Scientist: The target is an archaeal shikimate kinase: MGQINNIALMGMAGVGKSYIGKKIAAISNNEYIETDNLIAEKANQEGKRYHDLSDDDFLRIEKDVFMKLGELSGKVIDTGGSVIYDQDVMRKIAEFAHVVYIEDRIDVIKDRFDARGPVPLMRSEGKTFEQLFIERQPLYEKYAQFIVKRNSLRNNDARLVAEQILELVRDDEP

The starting minibinder is: LRVRIVESGGQLLVIIRIRRPEDPEEQARDRRKAREIGELVDEADDDESPEELERRIREVLRQ

Predicted structure:
Amino acid sequence: MGQINNIALMGMAGVGKSYIGKKIAAISNNEYIETDNLIAEKANQEGKRYHDLSDDDFLRIEKDVFMKLGELSGKVIDTGGSVIYDQDVMRKIAEFAHVVYIEDRIDVIKDRFDARGPVPLMRSEGKTFEQLFIERQPLYEKYAQFIVKRNSLRNNDARLVAEQILELVRDDEP
Amino acid sequence: LRVRIVESGGQLLVIIRIRRPEDPEEQARDRRKAREIGELVDEADDDESPEELERRIREVLRQ
């Protein structure tokens, strides 16, 4: 059985985290967790709608979700792009998961992001997508244990990315 | 830093393992190197061999 500890995926919206994360989970027969769903559930418990959250409410609820996570094993955790704004959240994640930052060319990420339709981005007011990428990139790099850099103009297959991430995490196990 | 370069079926993937030394100046250098390696990956064209890219990455690592 190819179970792993936990993997937490980070990266900008549009980079392919969910697609890659689902592939990792399927190959390793582990559970995929979309943390935005947990945030939405918590928001509903407070009588709020996910898409109506202010940045402050979103970040507070996100922190609440991560800080209350119990003991986890064999999970592929697809984090929101904003977790890197809170050092306590990132420290908690690093305690129980291998932290993987997935990066691609900014033009590829932007095209994918734009094709999705409107998606909220935390702390994006008054910023272009490119400005937000430049702001976040050093934060992702600060917290990452692994950086997985793609050049998707070369037509990347998410299965290869997923297999390489699994191999790296298994080789890095204590 | 440790770096792995993977090419399969025209795909290019570079994986960087971040070591976290205690010295903050060394940490900052490692992050700058990781950023520069990422730029090399972005700039790599279809004709650049994996061996040539690896050589350019090793030059960054020696800095």

Colleague: All structures and binding effects here are computed, not measured.

Scientist: With the starting design as the template, what do G10S and L13I do together?

Colleague: Predicted binding is reduced. On the binder's second strand, L13 rests against target V148, R150, V161 and Q164, whereas isoleucine reaches only L160 and V161. Binder loop position 10 stays peripheral. Isoleucine's branching near the backbone may fit less well, but the substitutions are not separated.

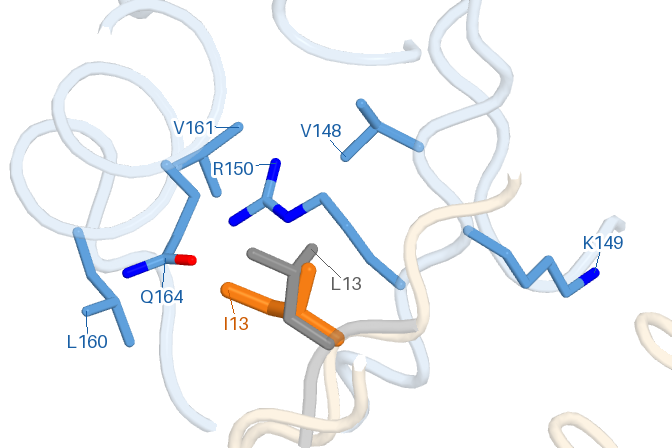
L13I near target V148, R150, L160, V161 and Q164, with the old side chain gray, the new one orange and target residues blue. These views use one predicted model apiece and draw its polar contacts as dashes; the text counts only contacts that most of the models share.

Scientist: What about D45Y, in the binder's first helix?

Colleague: It scores level with the template. The backbone hydrogen bond from D45 to target R154 disappears, apparently at little cost, and tyrosine finds no lasting partner.

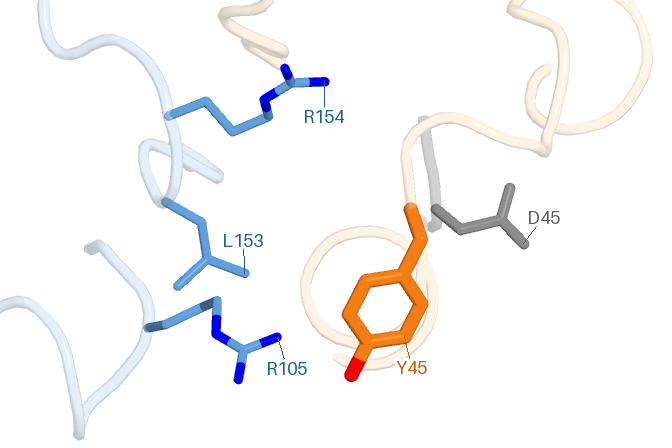
D45Y with target R105, L153 and R154.

Scientist: And R35F, in the same helix?

Colleague: That variant is a far poorer predicted binder. R35 lies against target Q137 and E141, hydrogen bonding to the former and forming a salt bridge with the latter. Phenylalanine can make neither bond and only grazes Q137, suggesting that this patch needs a polar partner.

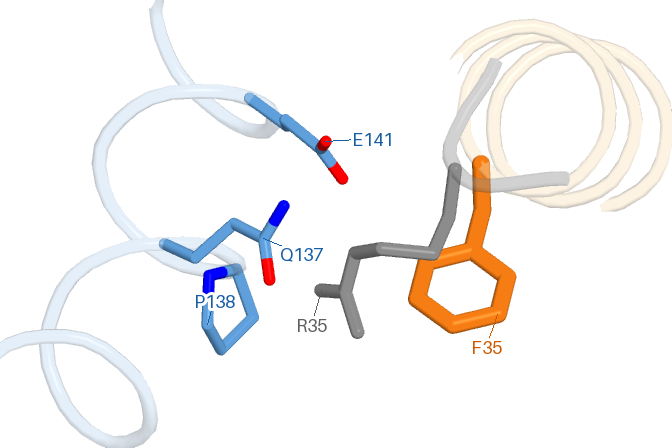
R35F beside target Q137, P138 and E141.

Scientist: How does G38L fare, a turn further along?

Colleague: Predicted binding is improved, and this becomes the template. Glycine hardly reaches target K149, while leucine settles against both I147 and K149. It probably fills a vacant space, covering the isoleucine and the hydrocarbon stem of the lysine.

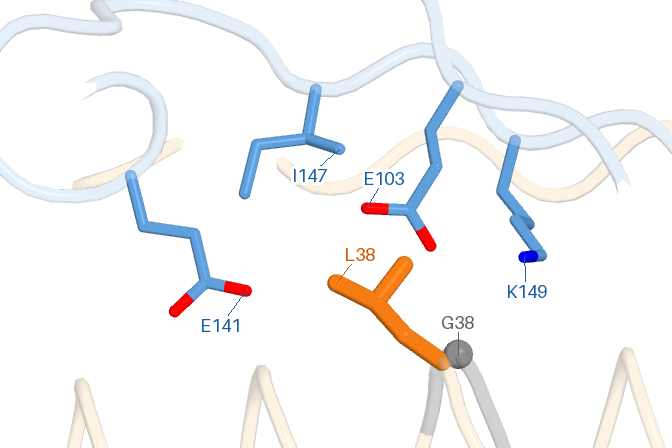
G38L facing target I147 and K149.

Scientist: What happens with L12V, on the binder's second strand?

Colleague: Predicted binding is essentially unchanged. Leucine leans on target R154, and the shorter valine merely brushes N151, so the R154 contact seems dispensable.

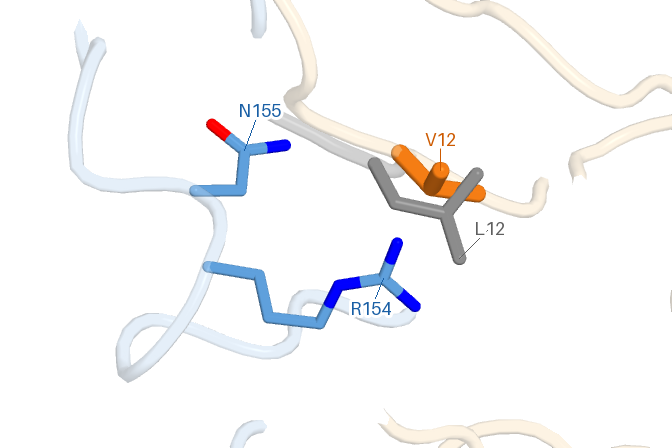
L12V near target R154 and N155.

Scientist: And R4F, on the first strand?

Colleague: It is computed to be neutral. Arginine hydrogen bonds to target Q164 and forms salt bridges with E167 and D171; phenylalanine instead lies against target L168. Nonpolar contact may compensate for the lost polar bonds. The template keeps R4.

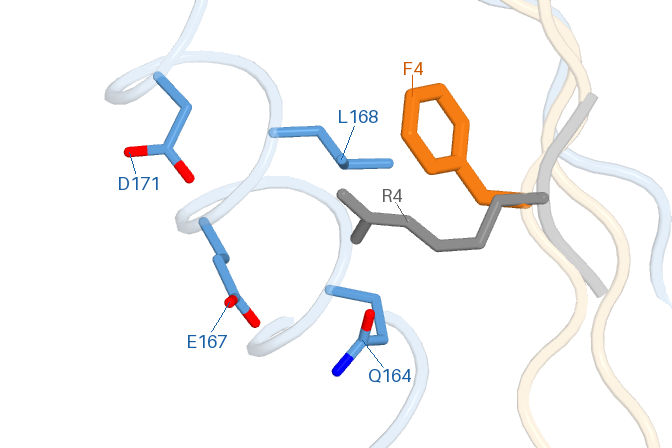
R4F with target Q164, E167, L168 and D171.

Scientist: What does G9N do in the loop between those strands?

Colleague: It scores about the same. Both residues hydrogen bond to target N155 through their backbone, which requires no particular side chain.

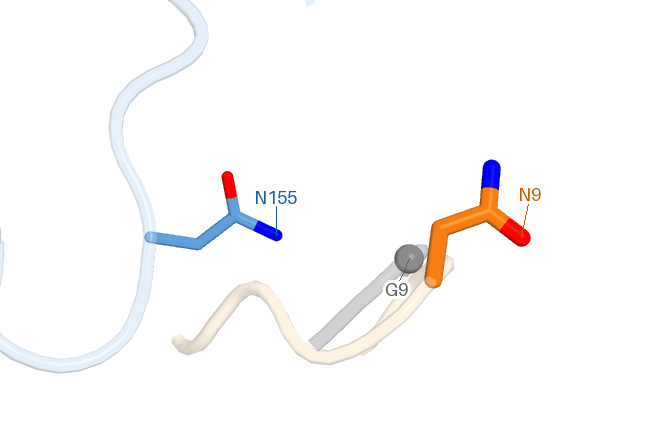
G9N beside target N155.

Scientist: Suppose G9N is combined with D45Y?

Colleague: Predicted binding is again unchanged, and neither is carried forward. Binder positions 9 and 45 retain their backbone hydrogen bonds to target N155 and R154, respectively, and the new side chains add no contact.

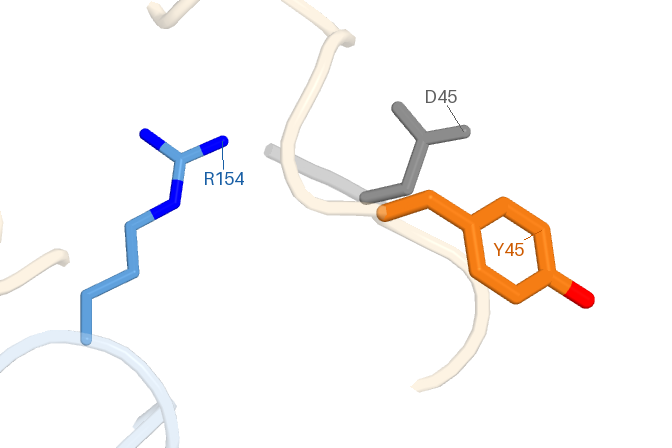
D45Y beside target R154.

Scientist: What about Q11G, early in the second strand?

Colleague: The variant scores level with the template, which stays as it is. Glutamine touches target N155, D157 and L160 and hydrogen bonds to the D157 backbone; glycine only skims R154 and N155. Gains elsewhere, including a salt bridge from binder D46 to target R154, may offset the loss.

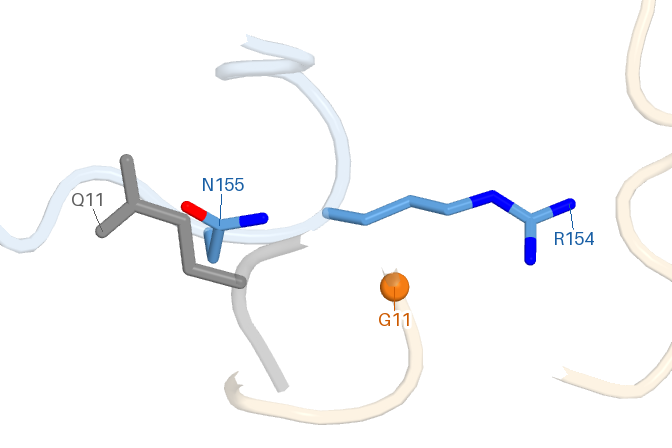
Q11G near target R154 and N155, with the old binder laid onto the new pose.

Scientist: How do R17Y, on that strand, and L38Y, in the helix, do together?

Colleague: They score far below the template. Binder position 17 still contacts target F146 but loses its salt bridge to D172. Y38 stays on target I147 and K149 and also reaches E141. The lost charge, the bulkier ring or both could be responsible.

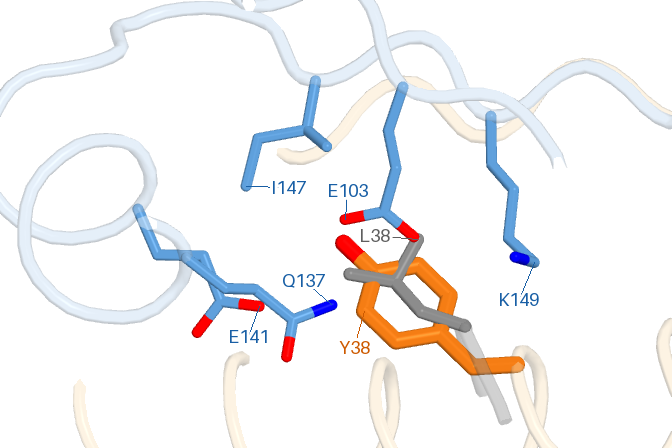
L38Y among target E141, I147 and K149.

Scientist: And L38W with D45Q?

Colleague: The pair is computed to be strongly unfavorable. Tryptophan meets target I147 and K149 as leucine does, while binder position 45 loses its backbone hydrogen bond to target R154. Losing that bond was harmless earlier, so tryptophan's bulk is the likelier cause, though no variant isolates it.

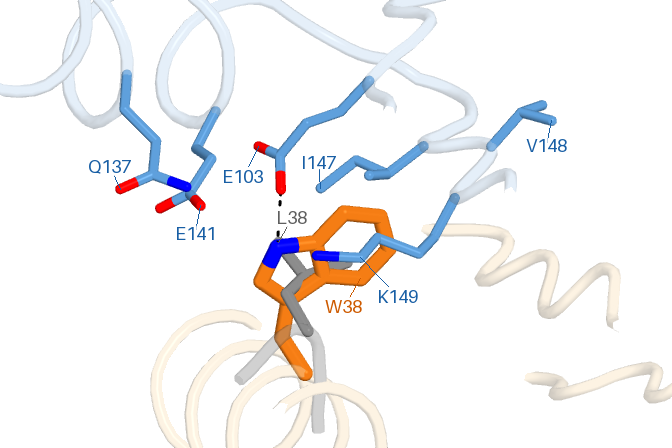
L38W facing target I147 and K149.

Scientist: What follows from Q11F and I16R, both on the second strand?

Colleague: Predicted binding is greatly reduced, and the binder shifts on the target. I16 pairs backbone to backbone with target I147; arginine instead meets target F146 and forms a salt bridge with D172. F11 trades glutamine's contacts for a backbone hydrogen bond with target N151. The strand pairing seems to have slipped, and either substitution could contribute.

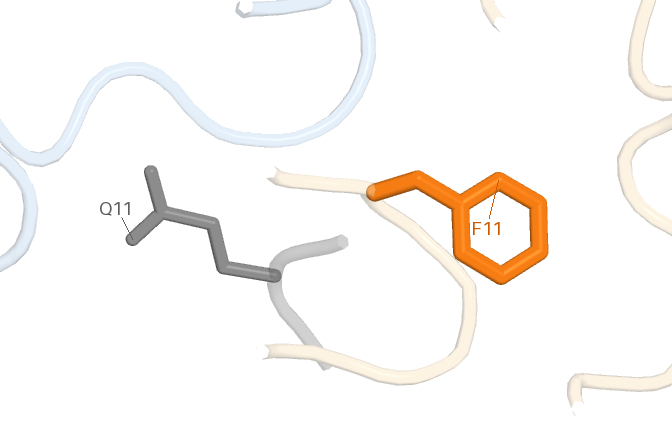
Q11F, with the old binder laid onto the new pose.

Scientist: What does D45Y do alone, now that the template carries L38?

Colleague: It scores about the same and is not kept. In place of the backbone bond to target R154, Y45 hydrogen bonds to target D104 and N151 and lies against R105, N151 and L153. Losses elsewhere, such as the bond from binder V41's backbone to target N151, may cancel these gains.

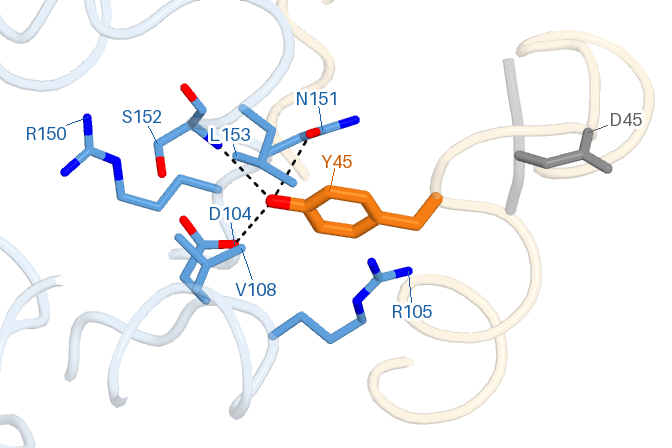
D45Y among target D104, R105, N151 and L153.

Scientist: How about G10D in the loop with I15N on the second strand?

Colleague: This is a poorer predicted binder. Binder position 10 remains at the fringe, near target R154 and N155. I15 sits against target Q164 and L168; asparagine still touches L168 and hydrogen bonds to Q164. Burying a polar amide may cost more than that bond returns, although G10D could also matter.

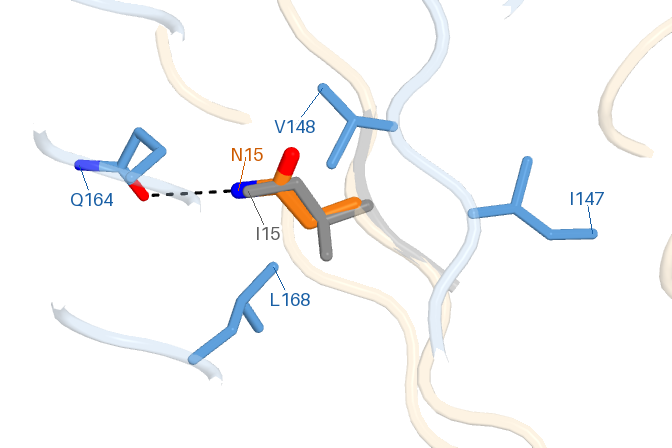
I15N with target V148, Q164 and L168.

Scientist: And Q11G together with D45Y?

Colleague: The variant scores above the template and replaces it. G11 gives up glutamine's contacts and only brushes target N151. Y45 loses the backbone bond to target R154 but nestles against R105, V108, N151 and L153, hydrogen bonding to D104 and the S152 backbone. A ring with a hydroxyl suits such a mixed surface. Each substitution alone is neutral on the same template, so the gain belongs to the pair; perhaps removing glutamine lets tyrosine seat better.

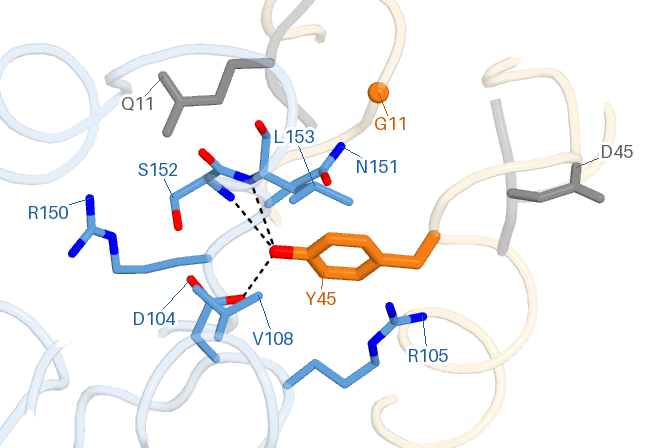
D45Y and Q11G, with target D104, R105, V108, N151, S152 and L153.

Scientist: What do L38M and D42Q do in the first helix?

Colleague: Together they are computed to be unfavorable. Methionine retains the contacts with target I147 and K149 and adds E103. D42Q removes a negative charge close to target E103, but loses contact with R105 and turns the K149 salt bridge into a hydrogen bond. That salt bridge may outweigh the repulsion, though methionine's flexibility could also carry a cost.

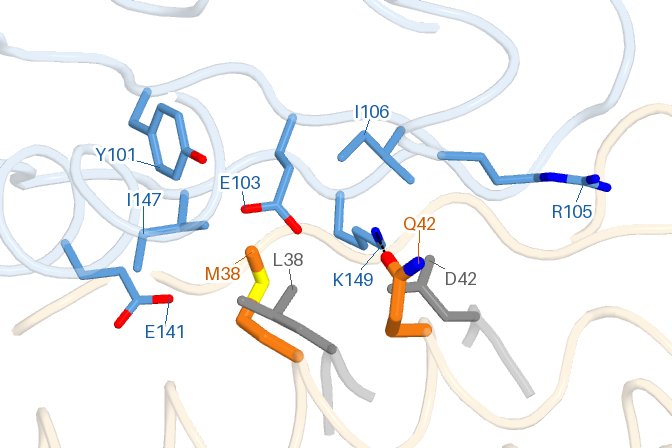
L38M and D42Q near target E103, R105, I147 and K149.

Scientist: Which design is best overall?

Colleague: The one carrying Q11G, G38L and D45Y, a better predicted binder than the start, with a confidently modelled interface: LRVRIVESGGGLLVIIRIRRPEDPEEQARDRRKAREILELVDEAYDDESPEELERRIREVLRQ

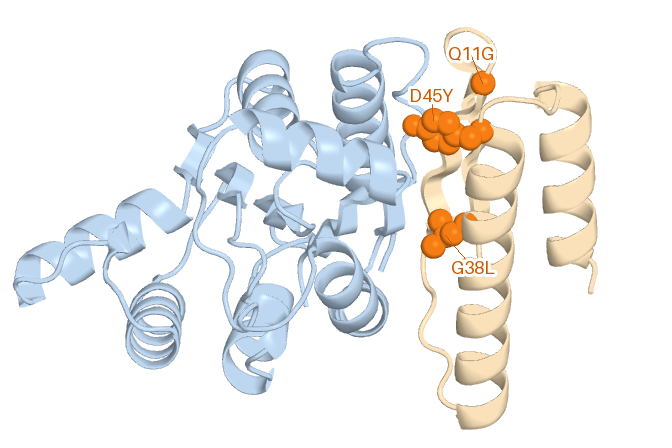
The final complex, with the target pale blue, the binder pale orange and side chains that differ from the start as orange spheres.

Scientist: So what does this target want from a binder?

Colleague: The predictions favor backbone pairing of binder V14, I16 and I18 with target K149, I147 and Q145. Alongside, they favor nonpolar side chains at binder 13 and 15, facing the target helix that bears V161, Q164 and L168. Leucine at binder 38 covers target I147 and K149, and tyrosine at 45 helps when paired with glycine at 11.

Complementary charges surround this core: binder R35 with target E141 and, on less direct evidence, binder R17 with target D172 and binder D42 with target K149. Binder positions 4, 9 and 12 tolerate the substitutions tried.

The clearest thing to avoid is phenylalanine at binder 35. From combined substitutions only, the predictions also disfavor large aromatics at 38, isoleucine at 13, a polar residue at 15, removing the charge at 17 or 42, and changes that displace the strand pairing.